User: The target is an SDR family oxidoreductase from Pseudomonadota.

Target sequence: GVIHLSKSLAMEWVSKGIRVNSISPGYTATPMNTRPEMVHQTREFESQTPMQRMAKVEEIAGPALFLASDAASFCTGVDLVVDGGFVCW

Starting binder: PRPRFILLPDPDGSFNLIVPRRLDDALVREIKRRKRRRWRSFGAPPSAYTRLLLHLAVAERLAREGIAALVIAPDGTPIYFPPARRRHR

The two are predicted to dock like this:
């Protein structure tokens, strides 16, 4: 994603007590990409992911819950990559 | 119940989480204005809405955890996800 936008918004709005963070998900299982006709594409993406599988929606939602919660009260301008290691390869 | 945060999708599948201390109409209006400008600069077609499925699923999952969310779609349309059974009002 365009990480620069979230950092710009975070800095612009920090004086207003507004936190802005971003999540950059990897390939995530959805009804659209789990259709049988997508199997070759899915297997190719999984092979390029160090964890060798797609994320579940829950695995993107958990980090989002954290960033939206008071447990993340000192987090602003953060981009959290949740991609099973994809960008490391 | 009022939303605790705004989920703002980007064309590349990433998303921003904007967590204000108080969510008001002026903030929502400003986010809508910036979102339209951002999508225009990416040249994103209307079909970019198909990537919204992950974002809506994330918002729905957070609502099950009792955290109300507002998703701002690419065209600026707000989509409210009220908390299930665990409202904090």
């Amino acid at each position: 994603g365009v990480i620069h936008l979230s950092k710009s918004l975070a800095m612009e709005w920090v004086s207003k007590g507004i936190r802005v963070n971003s999540i950059s998900p990897g390939y995530t299982a959805t009804p659209m990409n789990t259709r049988p006709e997508m199997v070759h594409q899915t297997r190719e993406f999984e092979s390029q992911t160090p964890m060798q599988r797609m994320a579940k929606v829950e695995e993107i939602a958990g980090p989002a819950l954290f960033l939206a919660s008071d447990a993340a009260s000192f987090c602003t301008g953060v981009d959290l990559v949740v991609d099973g290691g994809f960008v490391c390869w | 119940p009022r939303p605790r945060f705004i989920l703002l999708p980007d064309p590349d599948g990433s998303f921003n989480l904007i967590v204000p201390r108080r969510l008001d109409d002026a903030l929502v209006r400003e986010i809508k204005r910036r979102k339209r400008r951002r999508w225009r600069s990416f040249g994103a077609p209307p079909s970019a809405y198909t990537r919204l499925l992950l974002h809506l699923a994330v918002a729905e999952r957070l609502a099950r955890e009792g955290i109300a969310a507002l998703v701002i779609a690419p065209d600026g349309t707000p989509i409210y996800f009220p908390p299930a059974r665990r409202r904090h009002r």

Advisor: All the structures and binding effects discussed here are predicted, and none is measured.

User: The first round makes S14G and F15V in the binder's second strand. S14 rests against target S24, while F15 pairs its backbone with target I23 and lies on I23, I60 and A64. What happens?

Advisor: The pair is predicted to weaken binding, so the starting design remains the reference, the design to beat. G14 only grazes target I23 and P25. V15 keeps the backbone hydrogen bond but loses the side-chain packing, and binder L17 leaves target L67. The smaller residues probably leave this nonpolar patch underfilled.

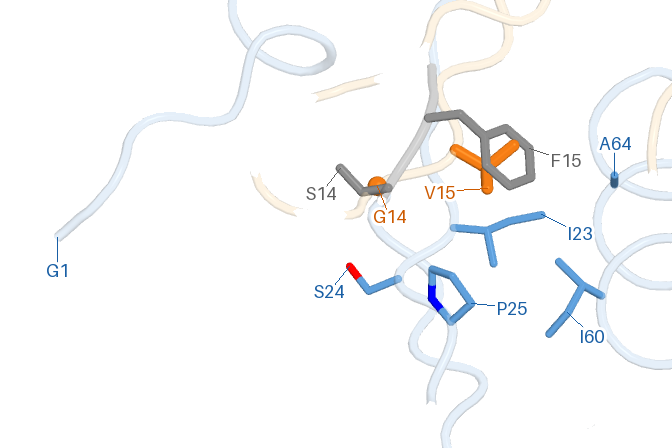
F15V and S14G near target I23, S24, I60 and A64, with old side chains gray, new ones orange and target residues blue. The close-ups each come from a single predicted structure, whose polar contacts are dashed; the text counts only contacts that most of the models share.

User: What about S41A and T50D? S41, in the binder's first helix, has no steady target contact, and T50, in the second, brushes target M32.

Advisor: This design comes out far ahead in the prediction and becomes the reference. A41 still has no steady contact and D50 only brushes M32, so the contacts don't explain the gain. Alanine's preference for helices might steady the binder, but neither change is tested alone.

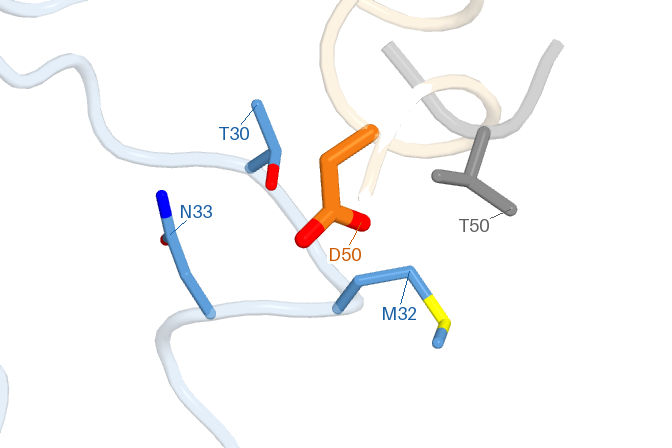
T50D beside target T30, M32 and N33.

User: Next are D10T and R38M. Binder D10, in the first strand, skims target L5, and R38, in the first helix, leans on it.

Advisor: They are predicted to weaken binding greatly and are dropped. T10 reaches target V2 and M38 stays on L5, so lost packing is no evident cause. Removing two charged side chains may matter instead.

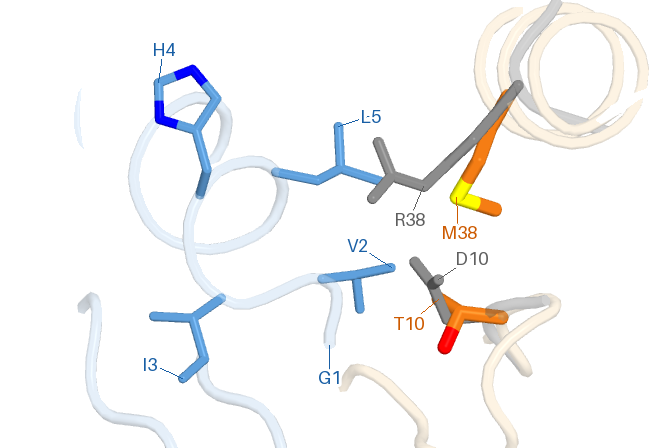
R38M and D10T near target V2, H4 and L5.

User: And L27A with L62V? Binder L27, in the first helix, covers target W13 and I18. L62, in the second, covers target A61, A64 and L65.

Advisor: The variant falls far behind in the prediction, and the reference stands. A27 loses I18 and V62 loses A61. Binder R38 and F42 also leave target L5 and V2, though binder D24 gains a salt bridge to target K16. The leucines likely fill space that shorter side chains cannot.

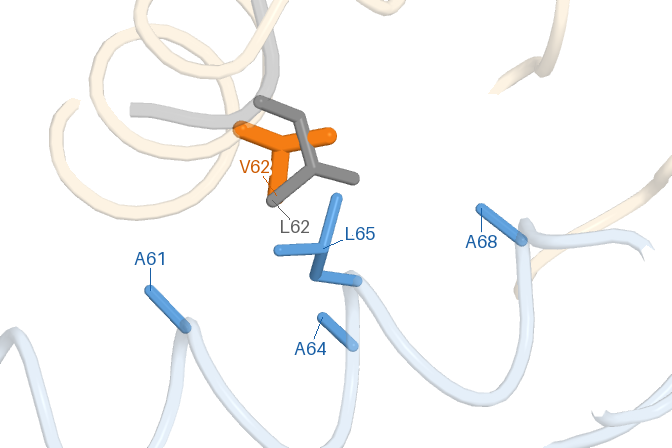
L62V against target A61, A64, L65 and A68.

User: How do F5L and L8E fare in the binder's first strand? F5 sits on target A68, and L8 lightly touches target L5.

Advisor: Binding is predicted to weaken, so neither is kept. The new leucine still meets A68, and E8 grazes target L5 much as before. The contacts offer little explanation, although a charge beside a target leucine could be unfavorable.

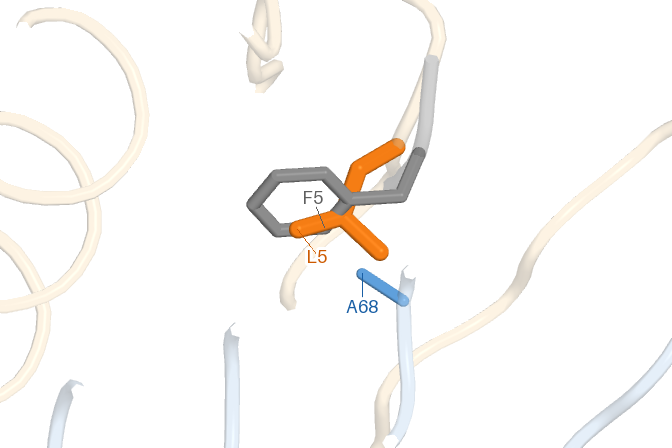
F5L next to target A68.

User: Now N16L and P20L. Binder N16, in the second strand, lies loosely by target L5, S6, N21 and S22. P20, in the following loop, skims target I18.

Advisor: The prediction puts this pair far behind, and it is discarded. L16 nestles against target V2, L5 and S6, and L20 against I18, but binder L27 and F42 lose target I18 and V2. The new packing may displace its neighbors, and it costs a polar group and a loop-stiffening proline.

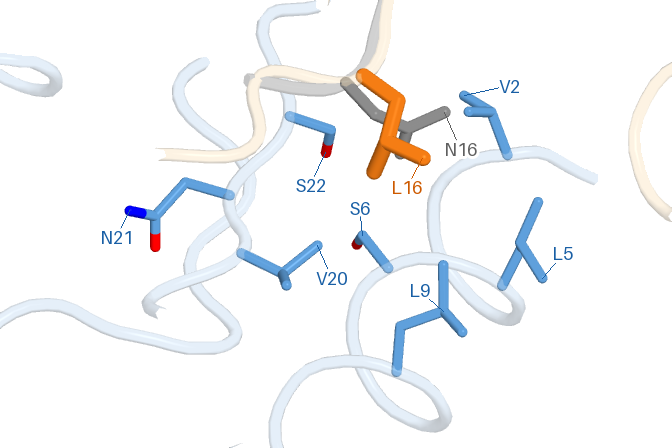
N16L among target V2, L5, S6, N21 and S22.

User: What do F15Y and R21Y do? Binder F15 now lies on target I23, P25 and I60, and loop residue R21 brushes target K16 and G17.

Advisor: They are predicted to weaken binding sharply, leaving the reference unchanged. Y15 keeps the same packing and backbone bond, Y21 grazes target K16, G17 and I18, and binder L62 loses target A64. A hydroxyl may suit the nonpolar patch poorly, or the arginine may be missed.

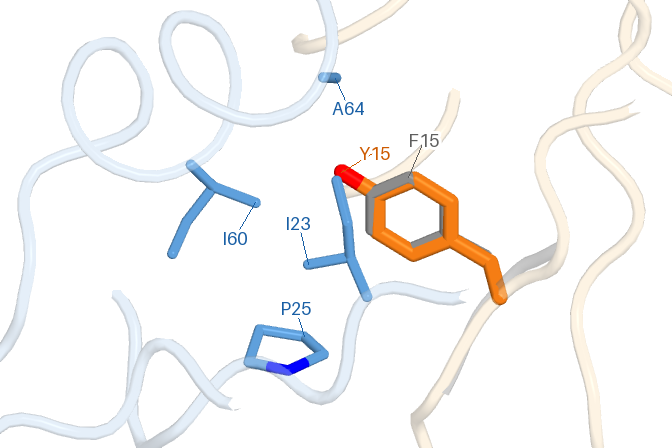
F15Y beside target I23, P25, I60 and A64.

User: Then come F5V and I67F. Binder F5 rests on target A68, and I67, in the loop after the second helix, rests on target L65.

Advisor: Together they are predicted to strengthen binding, and this becomes the reference. V5 still touches A68, while F67 spreads across target L65, A68 and S69, although binder F42 loses target V2. The ring plausibly covers more of this helix, and the smaller valine may make room for it.

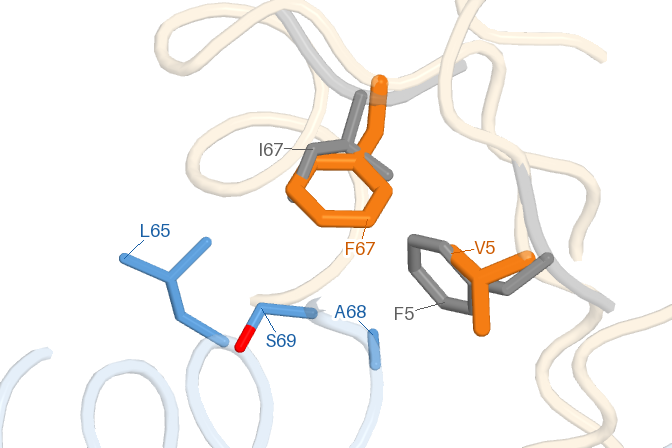
I67F and F5V around target L65, A68 and S69.

User: How about S14T and L56D? Binder S14 touches target S24, and L56, in the second helix, makes no lasting target contact.

Advisor: This one comes out behind in the prediction and is set aside. T14 keeps S24, and D56 makes no steady contact. Binder R21 trades a hydrogen bond to the backbone of target K16 for packing against G17. Aspartate is a poor helix former, so it may unsettle the binder itself.

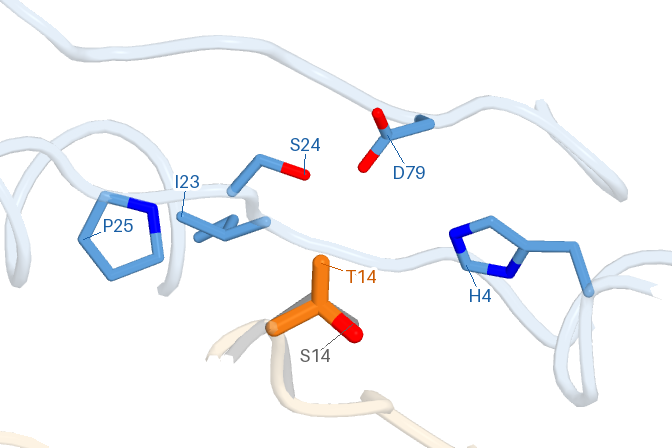
S14T near target I23, S24 and P25.

User: Suppose S14T comes with F15I instead. Binder S14 meets target S24, and F15 covers target I23, P25 and I60.

Advisor: Predicted binding is about the same, and the reference stays. T14 touches I23 and S24, while I15 keeps the backbone bond but packs only against P25. Binder N16 loses a hydrogen bond to the backbone of target S6. Threonine seems tolerable, which points toward L56D in the previous round, and its contact with I23 may offset the missing ring.

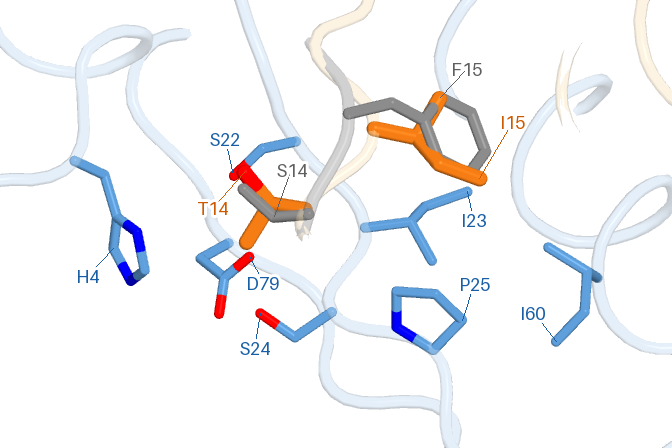
F15I and S14T by target I23, S24, P25 and I60.

User: What of L8F with F67L? Binder L8 skims target L5 and L9, and F67 spans target L65, A68 and S69.

Advisor: The design lands far behind in the prediction and is not kept. F8 settles onto target L5, but L67 no longer reaches S69. Binder N16 and R21 lose their hydrogen bonds to the target backbone, and binder L17 leaves target L67. New contacts, including a salt bridge from binder R61 to target E58, apparently cannot compensate.

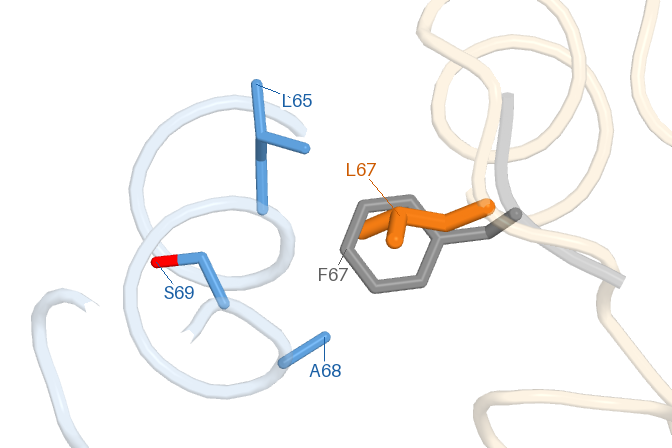
F67L against target L65, A68 and S69.

User: And Y49P with D50E, in the binder's second helix? Neither old residue holds a steady target contact.

Advisor: The prediction shows essentially no change, so the reference is retained. P49 and E50 both reach target M32, while binder I18 loses target W13. The gain and loss may cancel, or M32 may contribute little.

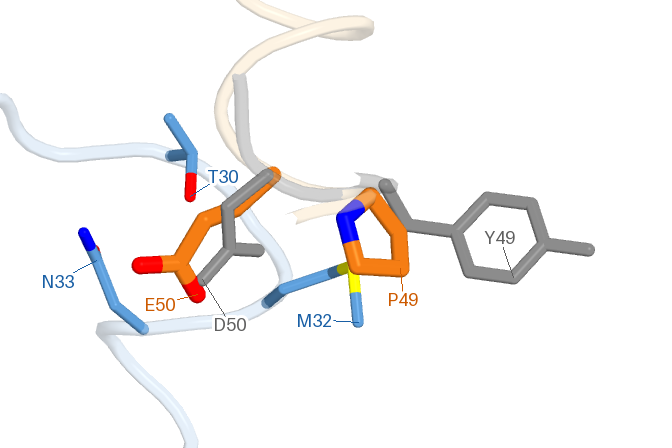
D50E and Y49P near target T30, M32 and N33.

User: Next, S14E and L62G. Binder S14 sits against target S24, and L62 against target L65.

Advisor: These are predicted to weaken binding severely, and both are rejected. E14 lies near target D79, where like charges probably repel. G62 scarcely reaches L65, and glycine may also loosen the helix. Binder R61 picks up L65, but binder E65 loses it and binder L54 leaves target T28.

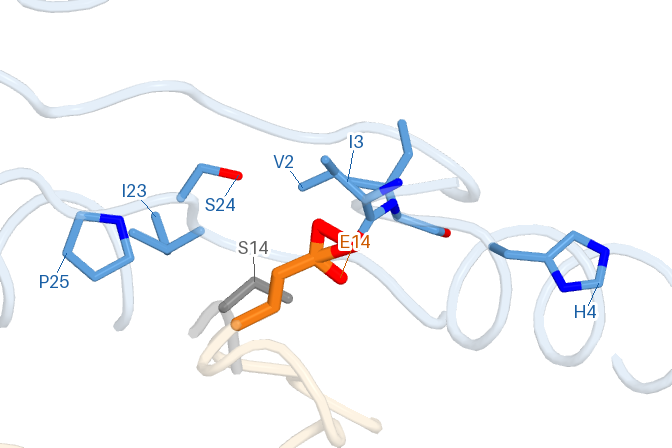
S14E near target H4, I23, S24 and P25.

User: What happens with L17K and I31V? Binder L17 pairs its backbone with target N21 and tucks against I23, A64 and L67. Binder I31, in the first helix, rests on target W13.

Advisor: The variant comes out far behind in the prediction and is dropped. It cannot be placed reliably on the target, so its contacts are unknown. Burying lysine's charge in a hydrophobic pocket is the likelier problem, though the shorter valine could contribute.

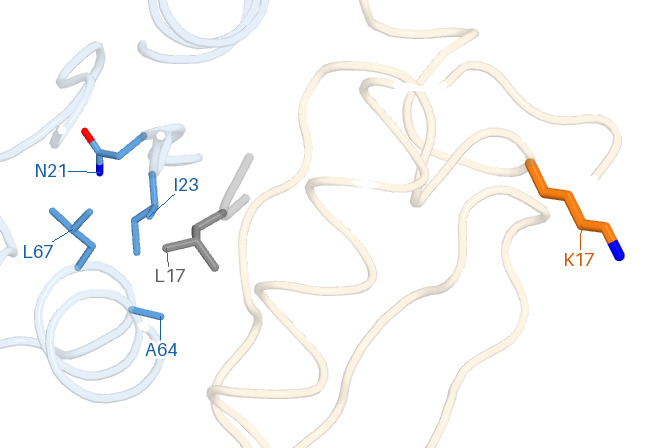
L17K, laid onto the earlier design's pose, among target N21, I23, A64 and L67.

User: How does S14G do alongside R21Y? Binder S14 touches target S24, and R21 hydrogen-bonds to the backbone of target K16.

Advisor: Binding is predicted to weaken markedly, and the reference holds. G14 only skims target I23 and P25, and Y21 has no steady contact. Binder F15 loses target P25, and binder N16 its bond to target S6. Glycine may slacken the strand, while tyrosine does not replace arginine's bond. Each change also appears in an earlier losing pair, but never alone.

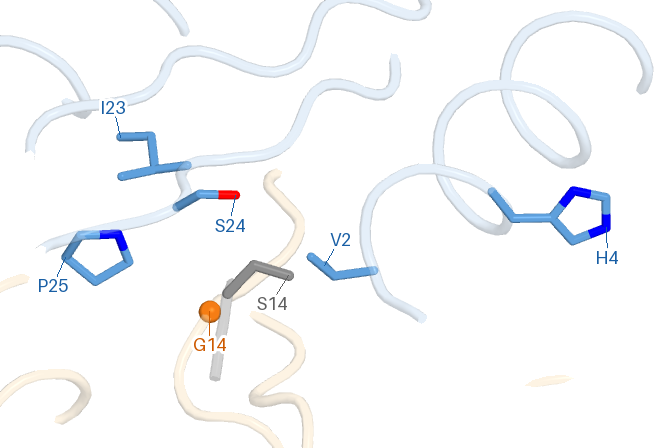
S14G beside target I23, S24 and P25.

User: And I31T with F67W? Binder I31 lies on target W13, and F67 on target L65, A68 and S69.

Advisor: The prediction leaves this pair far behind, so it is not adopted. T31 hardly reaches W13, while W67 keeps the same partners. Weaker hydrophobic cover of W13 is a plausible cause, although the larger ring could also fit less well.

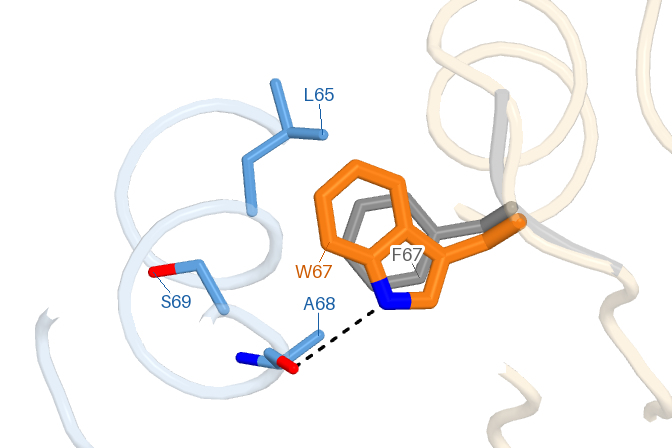
F67W against target L65, A68 and S69.

User: Which design is best overall, and what does this target want?

Advisor: The best carries F5V, S41A, T50D and I67F, and comes out far ahead of the start in the prediction.

Final binder: PRPRVILLPDPDGSFNLIVPRRLDDALVREIKRRKRRRWRAFGAPPSAYDRLLLHLAVAERLAREGFAALVIAPDGTPIYFPPARRRHR

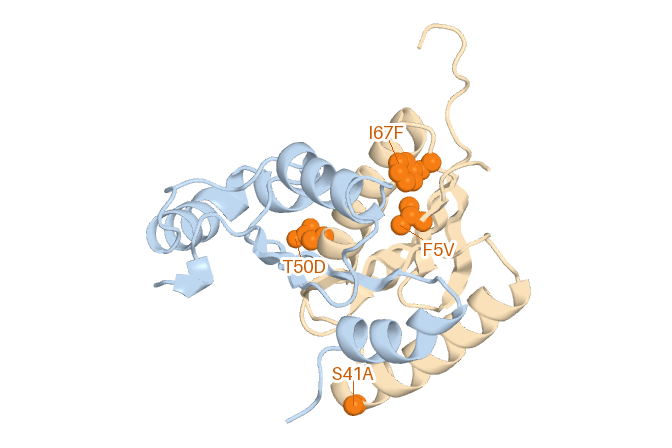
The whole final complex, with the target pale blue, the binder pale orange and side chains that differ from the start as orange spheres.

The predictions favor a binder strand that pairs with the target's own, through the backbones of binder F15, L17 and V19 and target I23, N21 and R19. Hydrophobic side chains surround that pairing. Binder F15 and L17 cover target I23, P25, I60, A64 and L67, while binder I18, L27 and I31 gather on target W13. Binder L54, V58 and L62 follow the target helix from V57 to L65, and phenylalanine at binder 67, with valine at 5, covers the area around target A68.

The favored design also keeps polar residues: serine at binder 14, where threonine seems tolerable, N16 and R21 bonding to the target backbone, and R34 forming a salt bridge with target E12. Alanine at binder 41 and aspartate at 50 are favored together, for reasons the contacts leave open.

The predictions argue against a charge at binder 17, glycine or an acid at 14, tyrosine at 21, and smaller residues at 27, 31 or 62. Since every change comes paired with another, these preferences are inferences, and extra contacts alone do not reliably improve predicted binding.